Interviewer: The target is an HTH domain-containing protein from Actinomycetes: MARPKLLTSSQLADELGISRRSVARYVQAGILVPELYTPGGQGRFDLADSKEQLRAHSRKQRED

The starting binder is a nanobody, numbered sequentially rather than by an antibody scheme: QVQLVESGGGVVQPGRSLRLSCAASGFTGAADGMGWYRQAPGKQRELVAYINVINGYTRYADSVKGRFTISRDNSKNTMYLQMNSLKPEDTAVYYCARHDRPGGAAFYWGQGTQVTVSS

Predicted starting complex, target first:
């Protein structure tokens, strides 16, 4: 199966309606996980998986 | 000083299995998220398997679903990747990765272990 088009962190931020700094913070905290990294260390993201990761994070926050 | 050491790589025939181990030392706490990435020559480092034990998120790459299983043993501070039904396209250097503590900013990589699947 062909791999879905992956987003840069800037594109992901736009799609999620959050700042690029928030995306970087979530990645550093392990809340968002890139599908792959470029040789320069830039993460690339799947939108659907990233939305699911944020939903899982939000559920945990409400329970705490 | 924190350290991640992968082991268990090797050369195997298609259809066989390998189990990779990732021993963690020097970390001050348990990680929220941990996983395995791989990189074949000329390709980008791609996610293989990932688990966040705090919020329950788990992901496998489509190319390995049903064949690979991520697991961990907290008593030994060790993470595993069970790789079944190996294919030539699984040939890569496999890296384990984790955060240094819950909510930590740093994401650490091991040195990598080579897996070669060839007839």
């Amino acid at each position: 199966m062909a791999r879905p088009k992956l987003l840069t962190s800037s594109q992901l931020a736009d799609e999620l309606g959050i700042s690029r700094r928030s995306v970087a913070r979530y990645v550093q905290a392990g809340i968002l996980v890139p599908e792959l990294y470029t040789p320069g260390g830039q993460g690339r993201f799947d939108l659907a998986d990233s939305k699911e990761q944020l939903r899982a994070h939000s559920r945990k926050q409400r329970e705490d | 000083q924190v350290q991640l050491v992968e082991s268990g790589g090797g050369v195997v025939q298609p259809g066989r299995s390998l189990r990779l181990s990732c021993a963690a030392s020097g970390f001050t706490g348990a990680a929220d998220g941990m996983g395995w990435y791989r990189q074949a020559p000329g390709k980008q480092r791609e996610l293989v398997a990932y688990i966040n034990v705090i919020n329950g998120y788990t992901r496998y790459a489509d190319s390995v679903k049903g064949r690979f299983t991520i697991s961990r043993d907290n008593s030994k501070n060790t993470m595993y990747l069970q790789m079944n039904s190996l294919k030539p396209e699984d040939t890569a250097v496999y890296y384990c990765a984790r955060h240094d503590r819950p909510g930590g900013a740093a994401f650490y990589w091991g040195q990598g272990t080579q897996v070669t699947v060839s007839s």

Which site are we discussing?

Designer: Target residues Val27 to Pro39, spanning helix, loop and strand, plus a helical face from Asp49 to Lys60. Every structure and outcome here is a prediction, not a measurement.

Interviewer: Are asparagine 52 to tyrosine, histidine 99 to leucine and alanine 106 to histidine likely to hurt the nanobody's binding?

Designer: Yes, they are predicted to hurt, so the starting design remains the template, our running best. Neither version can be placed reliably on the target, so contacts cannot explain why.

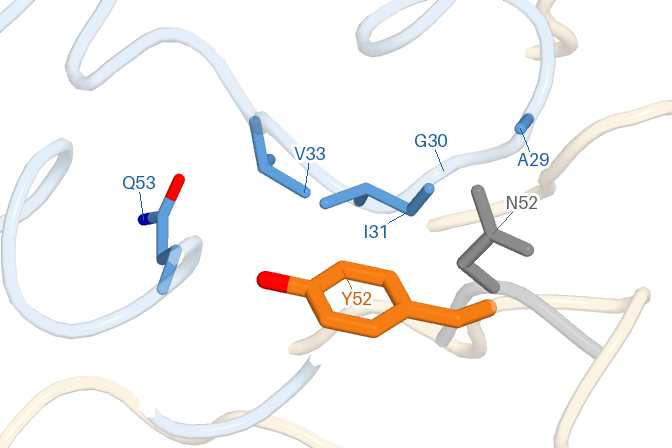
Asparagine 52 to tyrosine (old side chain gray, new orange), with target Ile31, Val33 and Gln53 in blue. In every panel, a dashed line is a polar contact in that particular model; the text counts only contacts that most of the models share.

Interviewer: Is binding diminished by tyrosine 57 to histidine, arginine 59 to tyrosine and glycine 104 to tryptophan?

Designer: No, predicted binding is about the same. The placement stays uncertain, and the template stands.

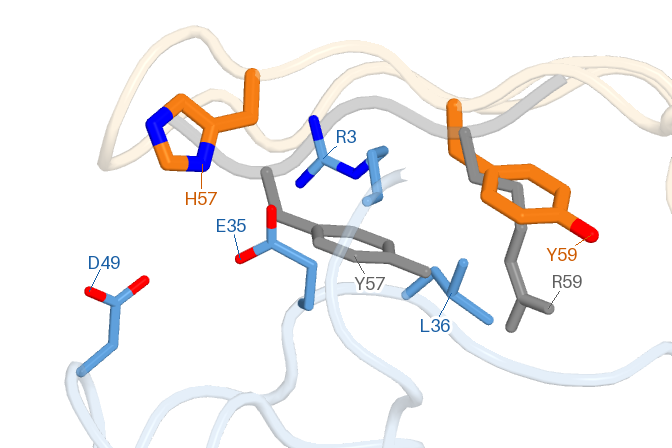
Tyrosine 57 to histidine and arginine 59 to tyrosine, with target Glu35 and Asp49.

Interviewer: Would it bind better or worse after aspartate 32 to leucine, asparagine 52 to isoleucine and asparagine 55 to serine?

Designer: Far better, by prediction, and this becomes the template. A definite pose appears: in CDR1, Leu32 rests against target Ala29, while in CDR2, Ile52 meets target Ile31, Val33 and Gln53, and Ser55 meets target Ala56 and His57. Trading polar groups for hydrocarbon plausibly suits this largely nonpolar patch, though no single substitution can take the credit.

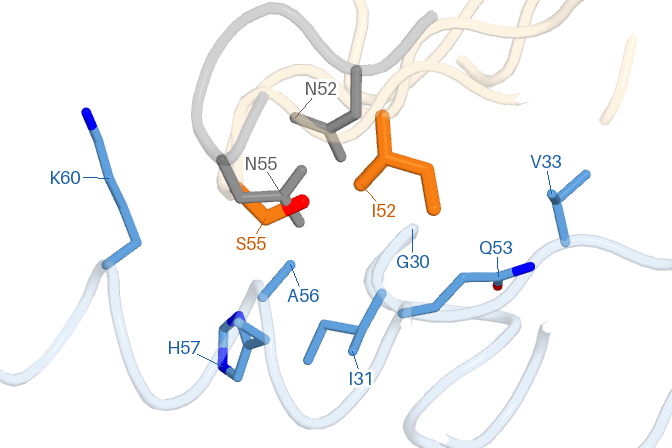
Asparagine 52 to isoleucine and asparagine 55 to serine, with target Ile31, Val33 and Ala56.

Interviewer: Would histidine 99 to arginine, alanine 105 to glycine and phenylalanine 107 to glutamine hurt?

Designer: Yes, badly, in the prediction. In the template's CDR3, His99 hydrogen-bonds to the backbone of target Gln28, Ala105 grazes that residue, and Phe107 lies against target Val33 and Tyr37. The variant has no dependable pose and is dropped.

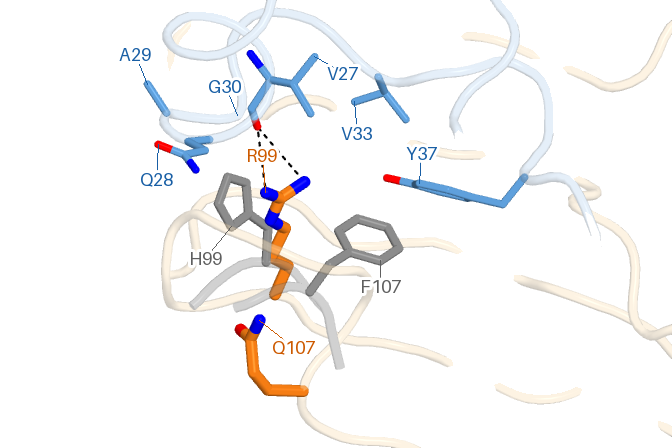
Histidine 99 to arginine and phenylalanine 107 to glutamine, with target Gln28, Val33 and Tyr37.

Interviewer: Is binding diminished by alanine 30 to proline, histidine 99 to arginine and phenylalanine 107 to glutamine?

Designer: No, predicted binding is enhanced, giving a new template. Positions 99 and 107 lose their contacts, but the pose shifts: binder Arg59 bonds to the backbone of target Val33, and binder Gly103's backbone to target Tyr37. Only Pro30 and the retained Ala105 distinguish this from the previous round. Neither steadily touches the target, so loop shape may be responsible.

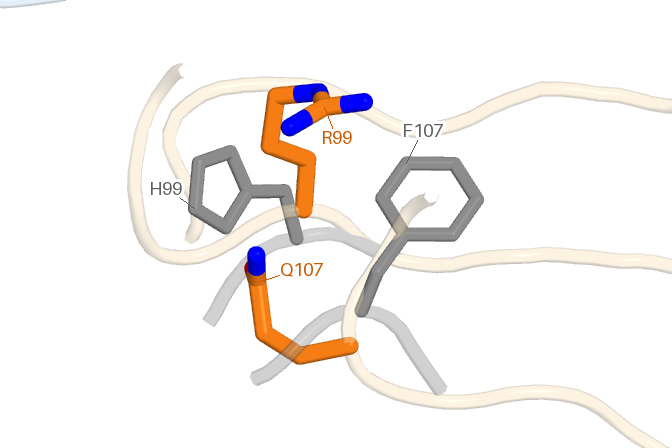
Histidine 99 to arginine and phenylalanine 107 to glutamine, with no target residue near enough to draw.

Interviewer: Better or worse after leucine 32 to isoleucine, serine 55 to aspartate and arginine 59 to asparagine?

Designer: Far worse, as modelled, with no clear placement. The template's Arg59 forms a salt bridge with target Asp49 and bonds to the target backbone. Asparagine is shorter and neutral, and Asp55 adds negative charge near an acidic stretch; either could contribute.

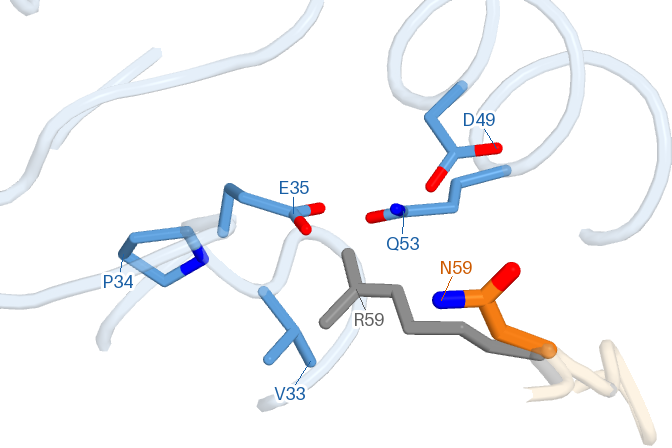
Arginine 59 to asparagine, with target Val33, Pro34 and Asp49.

Interviewer: Are leucine 32 to lysine, serine 55 to asparagine and glutamine 107 to tyrosine likely to hurt?

Designer: Yes, predicted binding falls sharply and the pose becomes uncertain. Lysine brings charge where binder Leu32 touches target Gly30, and asparagine may crowd target Ala56 and His57. Binder Gln107 has no steady contact to lose.

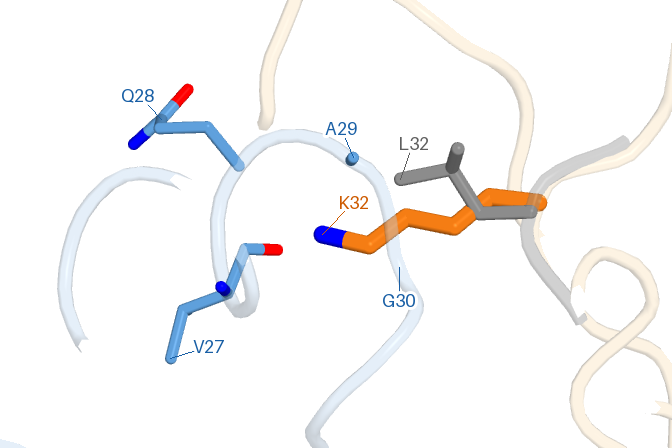
Leucine 32 to lysine, with target Ala29 and Gly30.

Interviewer: Is binding diminished by isoleucine 54 to tyrosine, tyrosine 57 to glycine and glycine 103 to alanine?

Designer: Yes, greatly, in the prediction, and no reliable pose remains. Glycine removes binder Tyr57's hydrogen bond to target Asp49 and its ring lying along Glu52, Gln53 and Ala56. The other substitutions may disturb contacts with target His57 and Tyr37.

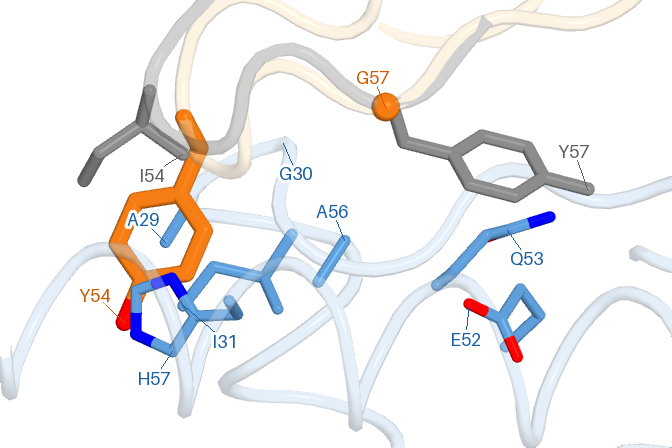
Tyrosine 57 to glycine and isoleucine 54 to tyrosine, with target Glu52, Gln53 and His57.

Interviewer: Better or worse after valine 53 to isoleucine, proline 102 to threonine and alanine 105 to glycine?

Designer: Better, as computed, and all three enter the template. Position 102 gives up target Val27 and Gln28, Ile53 makes no steady contact, and Gly105 only brushes target Gln28, so the benefit looks indirect. Perhaps a more flexible CDR3 lets the binder resettle. In the shifted pose, framework Tyr37 regains a bond to target Pro34's backbone, and framework Gln44 meets target Leu36 again.

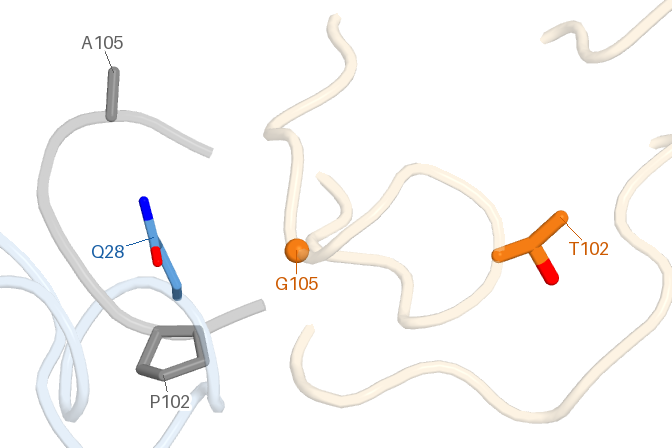
Proline 102 to threonine and alanine 105 to glycine, with target Gln28.

Interviewer: Would isoleucine 52 to glutamine, tyrosine 57 to lysine and glutamine 107 to valine hurt?

Designer: Yes, the expected loss is large. The binder moves: position 52 leaves target Ile31 and Val33 for Leu36 and Tyr37, position 57 leaves the helix, and Val107 lands on target Val33. Polar glutamine probably suits the nonpolar patch poorly.

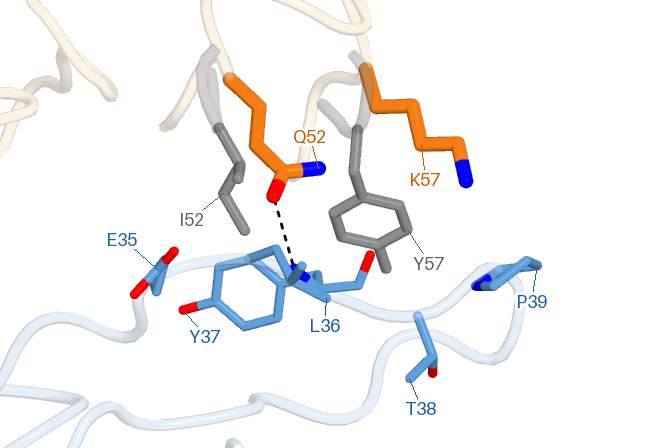
Isoleucine 52 to glutamine and tyrosine 57 to lysine, with target Leu36, Tyr37 and Pro39.

Interviewer: Is binding diminished by tyrosine 50 to isoleucine, serine 55 to tyrosine and arginine 99 to methionine?

Designer: Yes, predicted binding drops steeply, without a settled pose. The template's Arg99 now hydrogen-bonds to target Val27's backbone, which methionine's side chain cannot reproduce. Binder Tyr50's ring against target Val33 also goes, and tyrosine may be too bulky at 55.

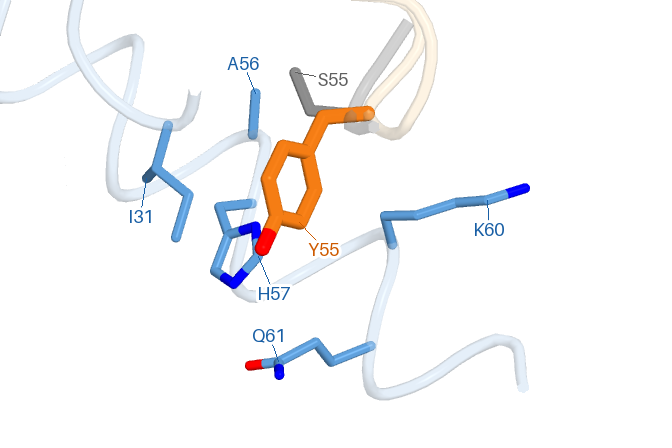
Serine 55 to tyrosine, with target Ala56, His57 and Lys60.

Interviewer: Better or worse after tyrosine 50 to phenylalanine, isoleucine 52 to methionine and arginine 59 to glutamate?

Designer: Far worse, by prediction, with placement unresolved. The template's Arg59 pairs with target Glu35 and Asp49, which would probably repel glutamate. The other substitutions alter two side chains touching target Val33.

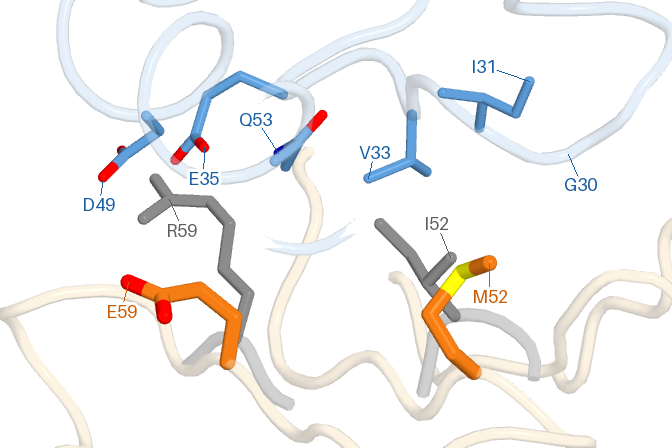
Arginine 59 to glutamate and isoleucine 52 to methionine, with target Val33, Glu35 and Asp49.

Interviewer: Are isoleucine 52 to threonine, arginine 99 to phenylalanine and glutamine 107 to alanine likely to hurt?

Designer: Yes, severely, as modelled, leaving no trustworthy pose. Threonine offers target Ile31 and Val33 less hydrocarbon, and phenylalanine lacks arginine's hydrogen-bond donors. Binder Gln107 only skims target Tyr37, so it may matter less.

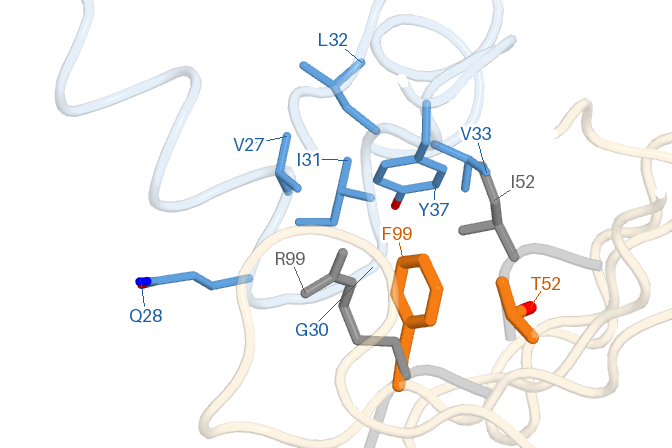
Arginine 99 to phenylalanine and isoleucine 52 to threonine, with target Val27, Ile31 and Val33.

Interviewer: Is binding diminished by proline 30 to isoleucine, methionine 34 to glutamate and arginine 99 to lysine?

Designer: Yes, predicted binding is diminished. Lys99 still touches target Val27 but loses the backbone bond, although binder Gly104 gains a bond to target Gln28. Positive charge alone may not suffice at 99. Positions 30 and 34 make no steady contact but could affect the binder's shape.

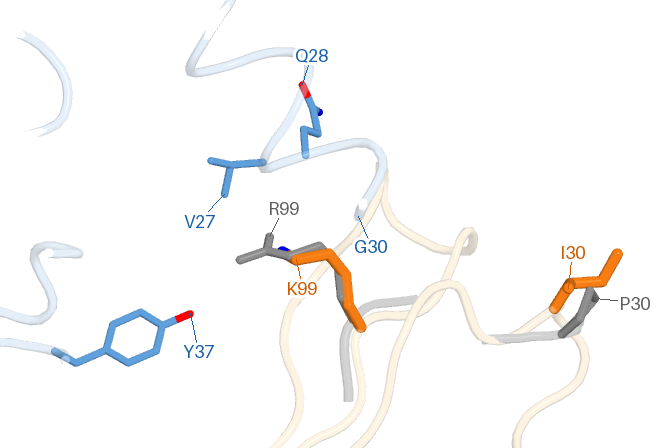
Arginine 99 to lysine and proline 30 to isoleucine, with target Val27 and Gln28.

Interviewer: Better or worse after proline 30 to isoleucine, isoleucine 52 to threonine and arginine 99 to valine?

Designer: Far worse, as computed, and the pose is unclear. Valine cannot replace arginine's bond to target Val27, while threonine again puts a hydroxyl where isoleucine meets nonpolar side chains.

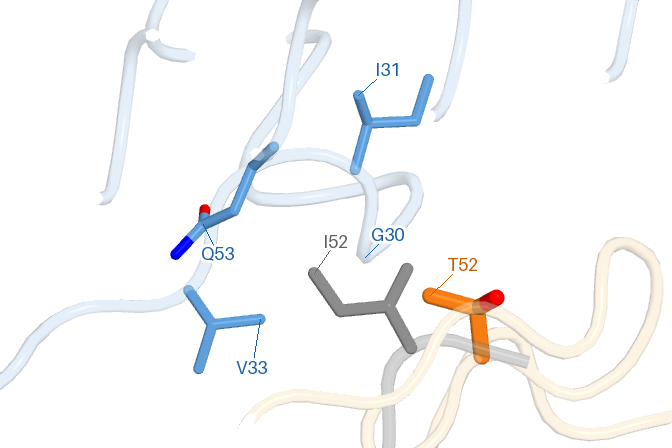
Isoleucine 52 to threonine, with target Ile31, Val33 and Gln53.

Interviewer: Would tyrosine 50 to glutamate, tyrosine 57 to serine and arginine 59 to threonine hurt?

Designer: Yes, the predicted damage is large, with no convincing placement. Two contacting rings and both of binder Arg59's salt bridges go together, probably removing much of CDR2's hold.

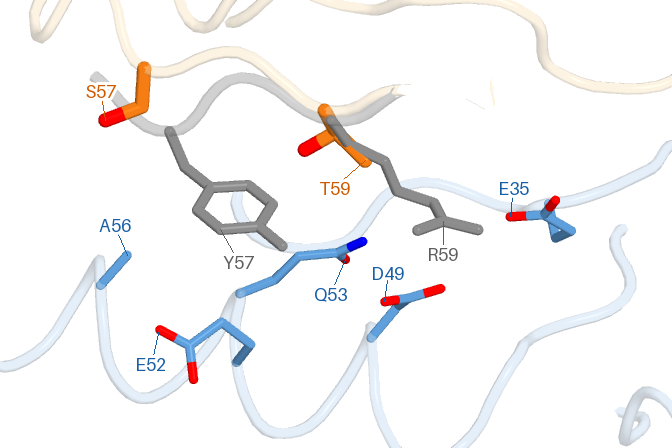
Tyrosine 57 to serine and arginine 59 to threonine, with target Glu35, Asp49 and Gln53.

Interviewer: Is binding diminished by isoleucine 52 to valine, arginine 59 to alanine and arginine 99 to phenylalanine?

Designer: Yes, heavily, in the prediction. In a shifted pose, Val52 misses target Ile31, Ala59 forms no salt bridge, and Phe99 moves to target Val33 and Tyr37. New hydrogen bonds elsewhere apparently fail to compensate.

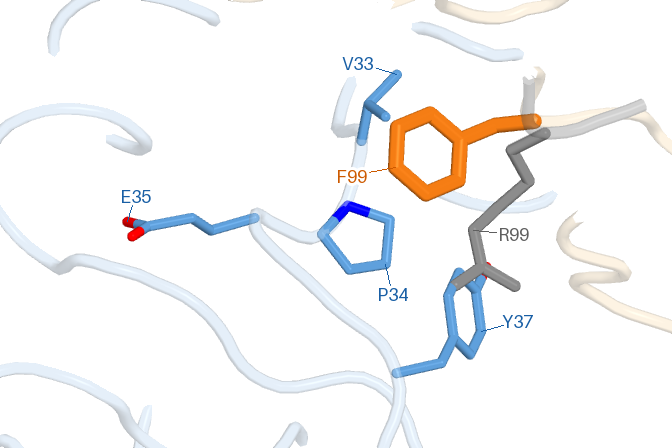
Arginine 99 to phenylalanine, with target Val33 and Tyr37.

Interviewer: Which design is best overall?

Designer: The template from round nine, which also carries the substitutions of rounds three and five. It is predicted to bind far better than the start, with a confidently modelled interface: QVQLVESGGGVVQPGRSLRLSCAASGFTGPALGMGWYRQAPGKQRELVAYIIIISGYTRYADSVKGRFTISRDNSKNTMYLQMNSLKPEDTAVYYCARRDRTGGGAQYWGQGTQVTVSS

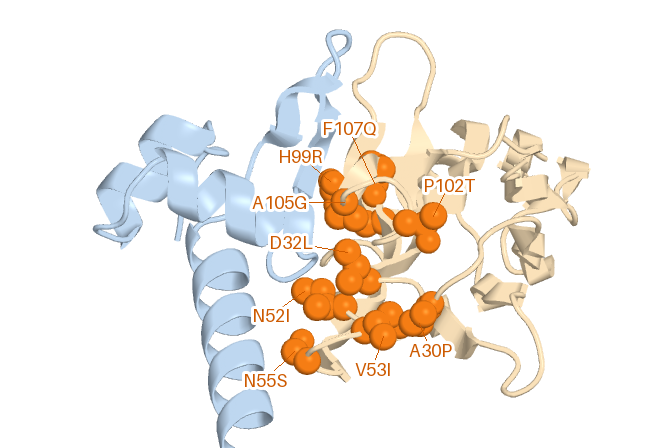
The final complex, target pale blue and binder pale orange, with side chains that differ from the start as orange spheres.

Interviewer: What does this target want from a binder?

Designer: Substitutions come in threes here, so individual preferences are inferences. The predictions favor nonpolar Leu32 against target Ala29 and Ile52 against target Ile31 and Val33. They favor aromatic Tyr50 on target Val33, with Tyr57 and a small Ser55 along the target helix. Arginine suits position 59, pairing with target Glu35 and Asp49, and position 99, reaching target Val27's backbone. The binder's framework residues Tyr37, Gln44, Arg45, Leu47 and Trp109 hold the target's strand and its flanks, partly through backbone hydrogen bonds.

The predictions disfavor polar or smaller residues at 52, bulk at 55, losing the ring at 57, and replacing either arginine.